Fitting a nanobody to the helix and strand edge of an Arm DNA-binding domain

The site on this Arm DNA-binding domain-containing protein from Bacteroidales posed a mixed chemical problem. Its helix and neighbouring strand interleaved greasy side chains with charged ones, so a binder had to cover hydrophobic surface without leaving polar groups buried and unpaired.

Target sequence: MPTVVVRFETCKKAIGYGTVYYRIYKGHNRRMEFSSHLHLPTSSWDETTKTIRGEHPKACLFRAQMEADLRLLNRIITEDVTGRLTMGDMIAIFKHQRTIIK

Starting nanobody: QVQLQESGGGLVQPGGSLRLSCAASGFPVGDYSMSWVRQAPGEGREWVSVILAATGRTYYVDSVKGRFTIARDNVKNTLYLLMDSLKSDDTAVYYCAKAAGDDELDAKIYWGQGTQVTVSS

The two are predicted to dock like this:
Amino acid sequence: MPTVVVRFETCKKAIGYGTVYYRIYKGHNRRMEFSSHLHLPTSSWDETTKTIRGEHPKACLFRAQMEADLRLLNRIITEDVTGRLTMGDMIAIFKHQRTIIK
Amino acid sequence: QVQLQESGGGLVQPGGSLRLSCAASGFPVGDYSMSWVRQAPGEGREWVSVILAATGRTYYVDSVKGRFTIARDNVKNTLYLLMDSLKSDDTAVYYCAKAAGDDELDAKIYWGQGTQVTVSS
């Protein structure tokens, strides 16, 4: 069954900032990664827990968005009972169904 | 080289119909998830419809369900969006989009240049 993990990648040109990415693993040695478009300071990212720190509204908003995104991705995976979806299919459904939290 | 070229847009009255086409080259359109995405002035991109590579299953945003149909012709290597019962809210630039295949490390989306649809009385 495919799995989803979160990865944070620091920006080489804007030191102190990074972007949250979602990575899907499907089968042996197959993976695909795409941007969440959540851009935040590296000081706001906890690499040990893979979570977004802070209690100010923007951090709370980004944390809620990441949680909703992961819930949607996992739902797409679990509802594919036949296992016929490609990772590209899963990402296409995700982008179609994603709601940006305000 | 992956290329996507949209056509079939134009000016139409409310209640009218249009068929958008997306001619694809550099890949077989049937092997990848294909999408129609629209962007109205001053708004973000909205994913209107998807046809999946593996199953051919289709998805639509609620605002177009029952009015729009996504289809592909693997022989002509072309994606279509059949739009009926058009409303002013459907006014936007419509883009064709190709999802990445499973053998790619990054999920790069390829975009066409877009075709303008204007629904106005």

All structures and outcomes here were computed, so each verdict reflects a predicted interface rather than a measured affinity. Each step was compared with the best design so far, called the parent. Numbering runs sequentially along each chain, without an antibody scheme.

Step 1, p.Leu52Phe in CDR2, was disfavored by the calculation. The leucine had rested against Asp89 and Ile93 of the target helix. The variant could not be placed reliably, so crowding by the larger ring was only a possible explanation.

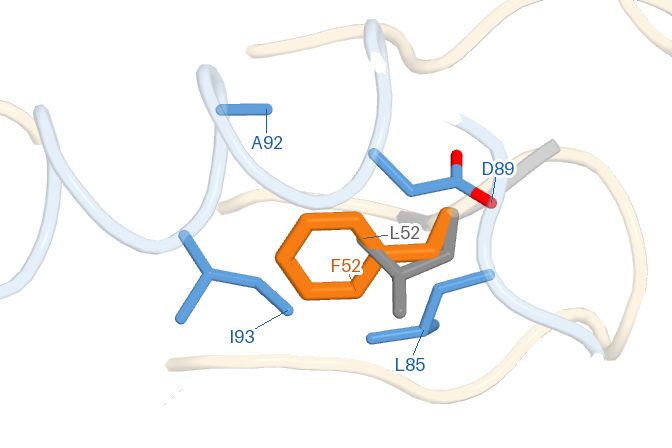
Mutation p.Leu52Phe overlaid on the parent's pose, with the old side chain gray, the new one orange, and target Leu85, Asp89, Ala92 and Ile93 blue. Here and below, any dashes link polar atoms that lie close in one sampled model; a bond that most other predictions lack is treated as absent in the text.

Step 2, p.Ala107Pro in CDR3, was predicted to be deleterious. The alanine had touched target Met32 and formed a main-chain hydrogen bond with target Glu33. No dependable pose emerged, but proline lacks an amide hydrogen and restricts the backbone, which probably suited this strand pairing poorly.

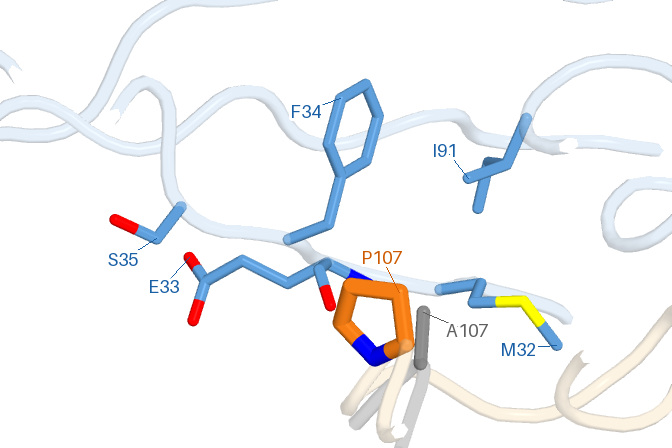
Mutation p.Ala107Pro overlaid on the parent's pose near target Met32, Glu33, Phe34 and Ile91.

Step 3 combined p.Ala54Ser with p.Ile109Glu and gave a better predicted binder, which became the parent. Position 54 had bonded to target Asp89 through its backbone, and serine offered a hydroxyl. Binder Glu109 lay against target Lys95 as isoleucine had, adding a salt bridge. Both mutations gave a charged group a polar partner, though their effects were not separated. The backbone of binder Asp102 also reached target Arg30.

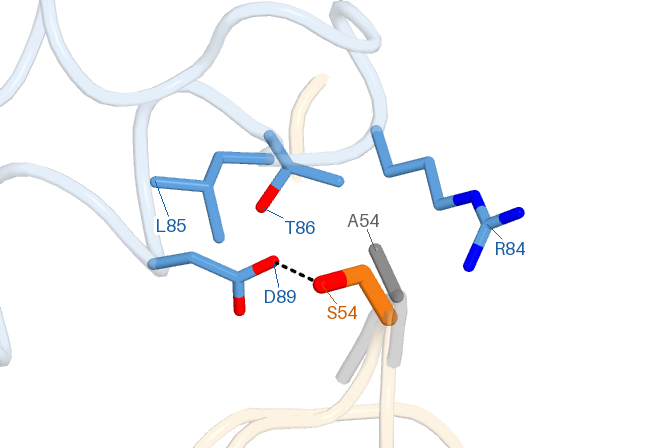
Mutation p.Ala54Ser beside target Arg84, Leu85, Thr86 and Asp89.

Step 4, p.Ala99His, was predicted to be beneficial and was kept. Alanine had only grazed target Gly88, whereas histidine reached target Ala92, presumably filling space beside the helix. Binder Ser54 gained a backbone bond to target Asp89 and binder Ala107 met target Ile91, while binder Trp47 lost its backbone bond to target His96.

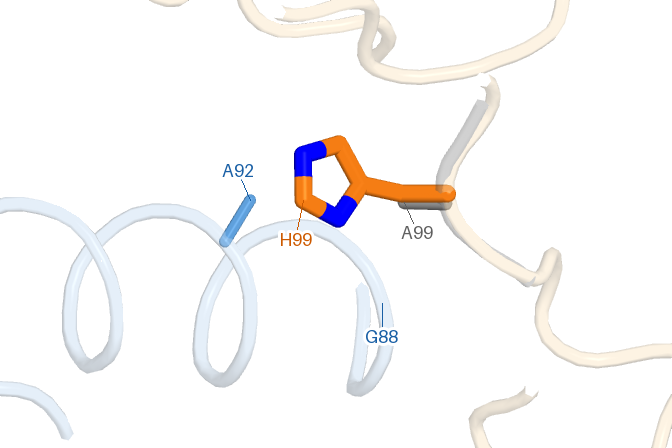
Mutation p.Ala99His with target Gly88 and Ala92.

In step 5, p.Ser33Ala and p.Leu105Tyr were together favored by the calculation and carried forward. Binder position 33 gave up its hydrogen bond to target Asp89. The tyrosine kept leucine's backbone pairing with target Glu33, lay against target Arg31 and Glu33, and hydrogen-bonded to target Arg23 and Glu33. Broader strand coverage may have outweighed the lost bond. The backbone of binder Tyr60 also bonded to target His96.

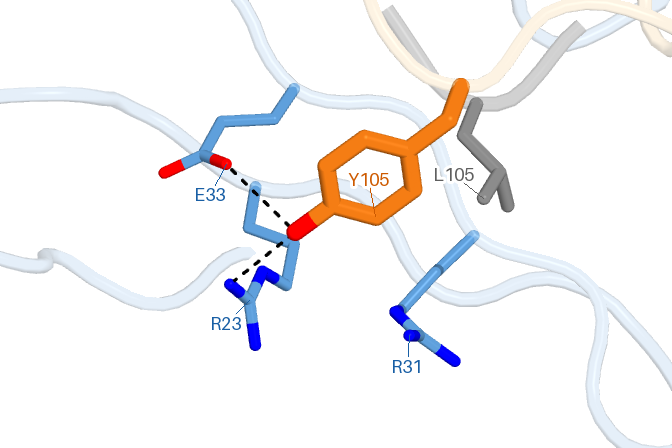
Mutation p.Leu105Tyr among target Arg23, Arg31 and Glu33.

Step 6, p.Tyr59Asn, was predicted to be neutral, so the parent stayed. The ring had covered target Ile93 and His96, while asparagine merely brushed target Gln97, and the bond from binder Tyr60 disappeared. Those contacts were apparently dispensable.

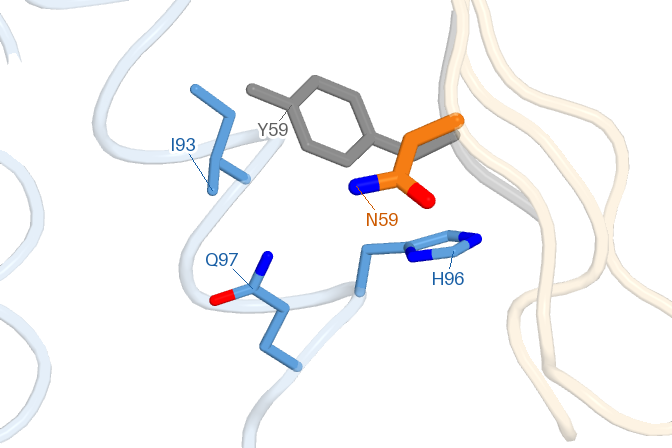
Mutation p.Tyr59Asn near target Ile93, His96 and Gln97.

Step 7 brought p.Val50Leu, p.Thr55Asn and p.Tyr105Phe, and the result, expected to be a stronger binder, became the parent. Leucine extended valine's contact with target His96 to Ala92 and Ile93. Binder position 55 left target Arg84 and only skimmed target Leu85. Phenylalanine lost tyrosine's side-chain hydrogen bonds but kept the backbone pairing and lay across target Arg23, Arg31, Met32 and Glu33. Binder Ala107 gained a backbone bond to target Lys95, although it and binder Ala100 drew away from target Met32. Better nonpolar packing was a plausible cause, but no mutation could be credited alone.

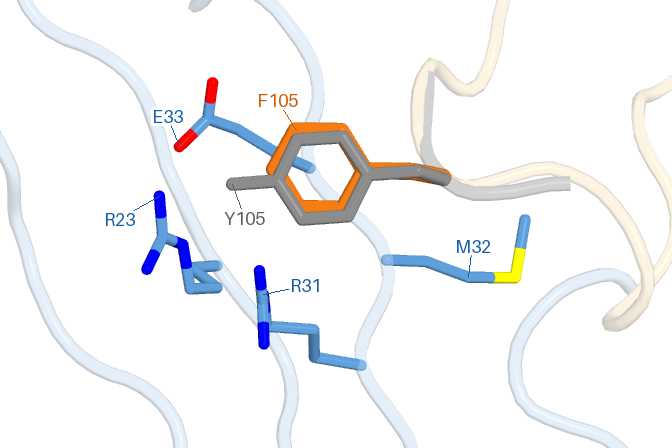
Mutation p.Tyr105Phe with target Arg23, Arg31, Met32 and Glu33.

Step 8, p.Tyr59Leu with p.His99Met, was predicted to be harmless but was not adopted. Leucine took over the contacts with target Ile93 and His96, and methionine the one with target Ala92, suggesting that neither position needed a ring. Binder Ala107 lost its bond to target Lys95 at no evident cost.

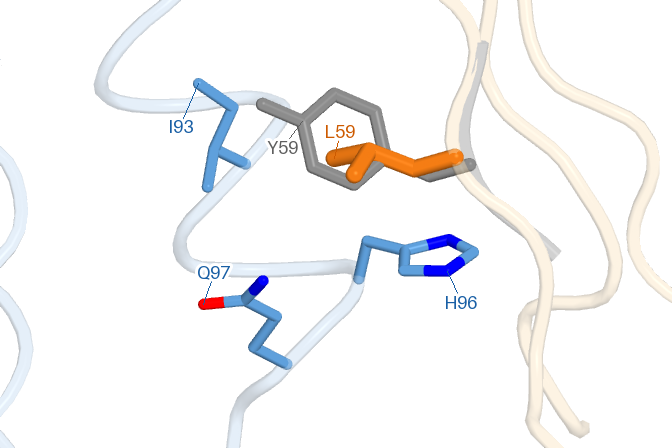
Mutation p.Tyr59Leu beside target Ile93, His96 and Gln97.

Step 9 joined p.Ala53Ser, p.Ala100Pro and p.Phe105Asp, and came out neutral in the calculation, leaving the parent in place. Aspartate held none of phenylalanine's contacts, binder Ala107 lost its pairing with target Glu33, and binder Asp102 loosened from target Met87 and Gly88. In exchange, the serine hydroxyl bonded to target Asp89, proline met target Met32 and Gly88, binder Gly101 paired with that glycine's backbone, and binder Asp102 formed a salt bridge with target Lys26. These new contacts seemed to offset the losses.

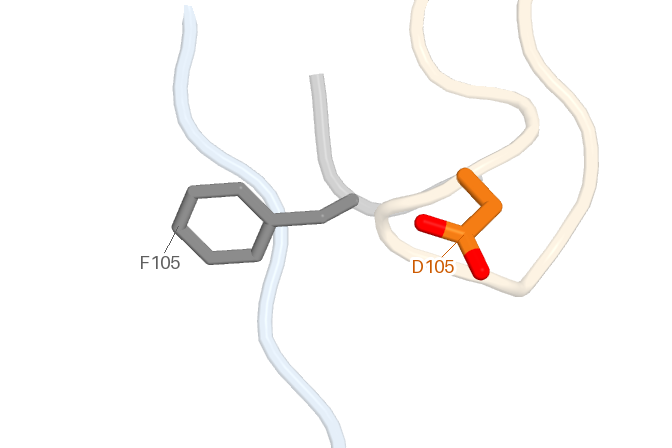
Mutation p.Phe105Asp with the parent overlaid on the new pose and no target residue near enough to draw.

Step 10, p.Glu104Met plus p.Asp106Asn, made no appreciable difference to the prediction and was set aside. Before and after, these positions only skirted target Arg31, Met32 and Glu33, so their charges probably mattered little.

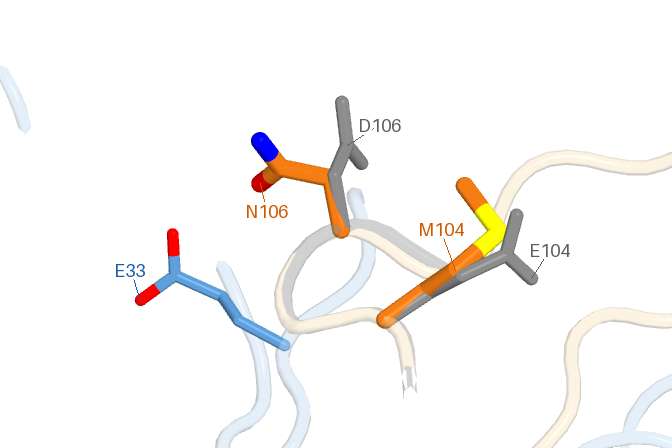
Mutations p.Glu104Met and p.Asp106Asn near target Glu33.

Step 11, p.Leu50Val, was predicted to be neutral, and the parent kept its leucine. Valine held target His96 but no longer reached target Ala92 or Ile93, and some CDR3 contacts lapsed. The extra reach of leucine was therefore unlikely to explain step 7 alone.

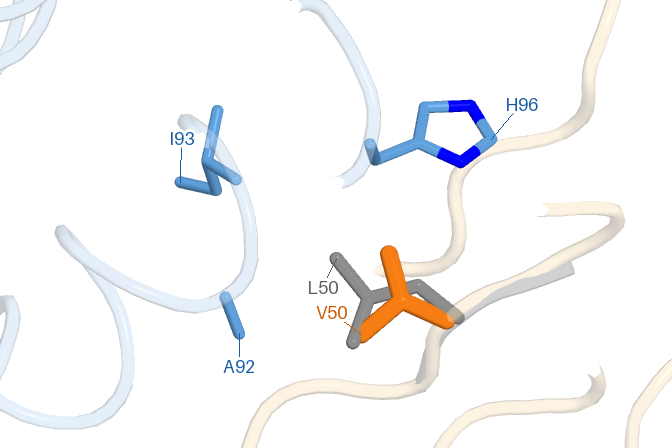
Mutation p.Leu50Val facing target Ala92, Ile93 and His96.

Step 12, with p.Ala100Pro, p.Phe105Asp and p.Ala107Pro, gave a poorer predicted binder. Both prolines touched target Met32, but aspartate found no lasting partner, and binder position 107 lost its links to target Glu33, Ile91 and Lys95. The strand pairing was gone, seemingly without the compensation seen in step 9.

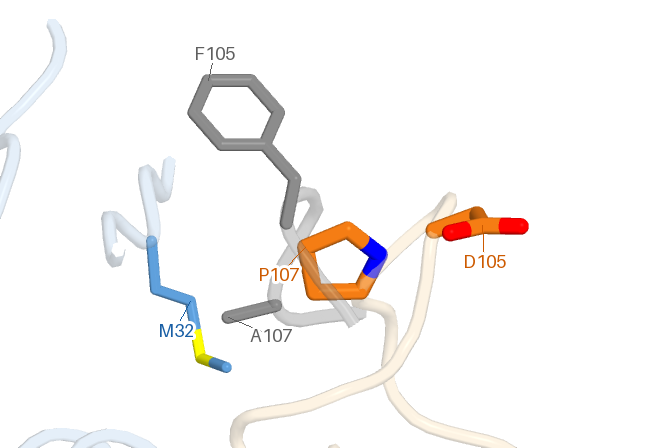
Mutations p.Ala107Pro and p.Phe105Asp near target Met32, with the parent overlaid on the new pose.

In step 13, p.Ala53His, p.Glu104Ile and p.Phe105Arg were predicted to be harmful as a set. Histidine retained the backbone bond to target Asp89, and binder position 104 stayed peripheral. Arginine kept the main-chain pairing but replaced the ring's packing with a positive charge near target Arg31. Repulsion was a reasonable suspect, though it was not isolated.

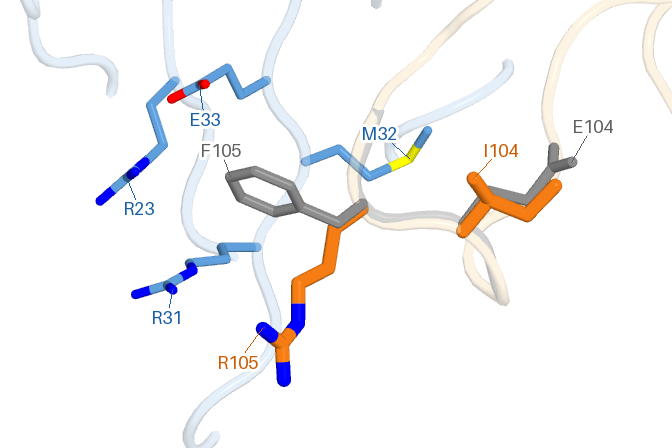
Mutations p.Phe105Arg and p.Glu104Ile with target Arg23, Arg31, Met32 and Glu33.

Step 14, p.Ala100Pro with p.Ala107Pro, was strongly disfavored by the calculation. Both prolines again met target Met32, and binder position 107 again lost its backbone bonds. Binder Phe105 came off target Arg23 and Arg31, and binder Tyr59 off target His96. The loop had probably been distorted, but the contacts did not explain why this fared worse than step 12.

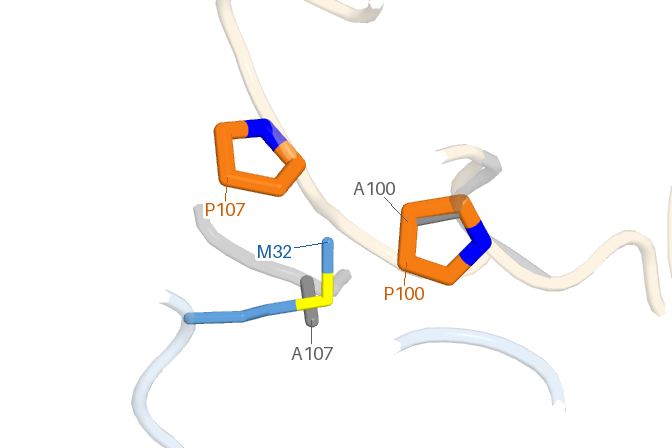
Mutations p.Ala107Pro and p.Ala100Pro beside target Met32, with the parent overlaid on the new pose.

Step 15 paired p.Leu50Val with p.Phe105Asn and was predicted to be harmless, leaving the parent unchanged. Valine again reached only target His96, asparagine made no persistent contact, and binder Asp102 loosened its hold. New bonds from binder Ser35 and Ser49 to target His96 may have compensated.

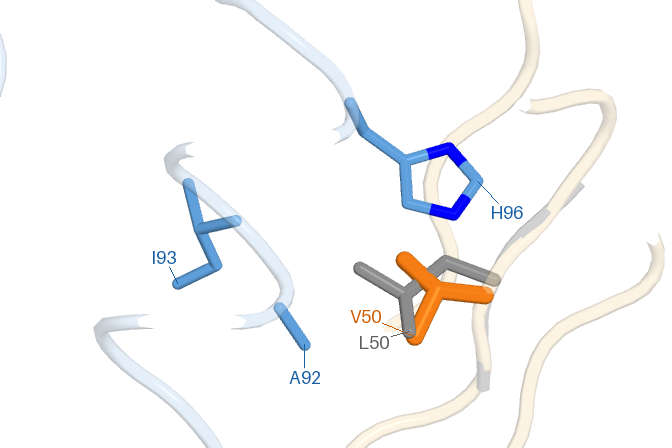
Mutation p.Leu50Val alongside target Ala92, Ile93 and His96.

Step 16, p.Ala100Val with p.Gly101Val, was expected to give a weaker binder. The original residues had scarcely touched the target. Binder Val100 found no stable partner, while Val101 pressed against target Met32 and Met87. Binder Asp102 lost its packing on target Thr86 and Met87 and its bond to the latter's backbone, and binder Asp106 approached the like-charged target Glu33. The branched side chains appeared to displace useful neighbouring contacts.

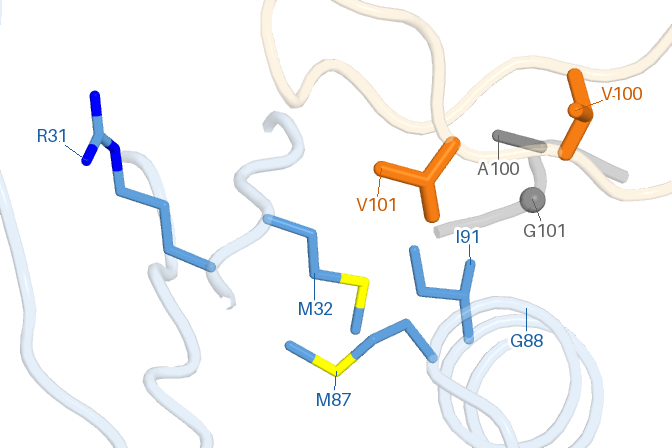
Mutations p.Gly101Val and p.Ala100Val near target Met32, Met87, Gly88 and Ile91.

Step 17, p.Leu52Arg with p.Tyr59Ala, was predicted to be highly deleterious. Both original residues had covered target Ile93, and the variant had no trustworthy pose. Since binder position 59 had tolerated other changes, suspicion fell on the long, charged arginine, although the combined loss could also have been responsible.

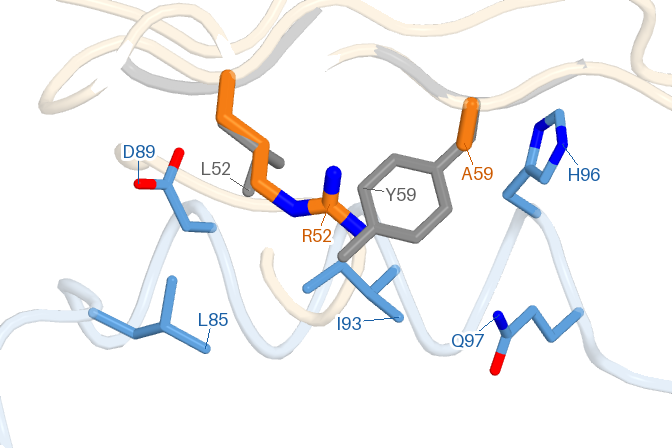
Mutations p.Leu52Arg and p.Tyr59Ala overlaid on the parent's pose near target Leu85, Asp89, Ile93 and His96.

Step 18 combined p.Leu52Phe, p.Glu104Arg and p.Asp106Gly, giving a much poorer predicted binder. Phenylalanine kept leucine's contacts and added target Leu85, but binder Tyr59 left target Ile93 and binder Phe105 left target Met32. The other mutated positions remained marginal. A poorly fitting ring would agree with step 1, though the contacts did not account for so large a drop.

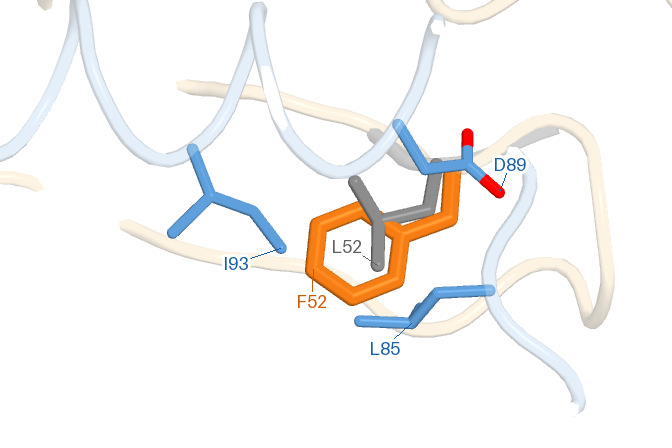
Mutation p.Leu52Phe with target Leu85, Asp89 and Ile93.

The best design overall was the one from step 7, carrying p.Ser33Ala, p.Val50Leu, p.Ala54Ser, p.Thr55Asn, p.Ala99His, p.Leu105Phe and p.Ile109Glu. It was a far better predicted binder than the start, with a confidently modelled interface.

Final sequence: QVQLQESGGGLVQPGGSLRLSCAASGFPVGDYAMSWVRQAPGEGREWVSLILASNGRTYYVDSVKGRFTIARDNVKNTLYLLMDSLKSDDTAVYYCAKHAGDDEFDAKEYWGQGTQVTVSS

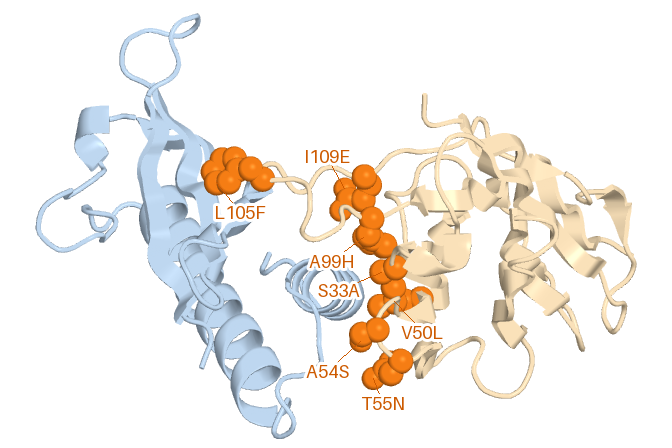
The whole final complex, with the target pale blue, the binder pale orange and side chains that differ from the start as orange spheres.

Along the target helix, the predictions favored binder Leu52 against target Asp89 and Ile93, with binder Trp47, Leu50 and Tyr59 around target His96, though positions 50 and 59 tolerated smaller residues. They also favored a side chain at binder position 99 long enough to reach target Ala92, such as histidine or methionine. Serine at 54 and glutamate at 109, tested together, supplied partners for target Asp89 and Lys95.

Along the strand, the predictions favored a CDR3 whose backbone paired with target Glu33 at positions 105 and 107, with binder Asp102 bonding to the start of the helix. An aromatic residue at 105 gave the broadest coverage, although small polar ones were tolerated when other contacts formed. The binder changes to avoid were proline at 107 and phenylalanine at 52 and, on evidence from combined mutations only, arginine at 52 or 105 and paired valines at 100 and 101.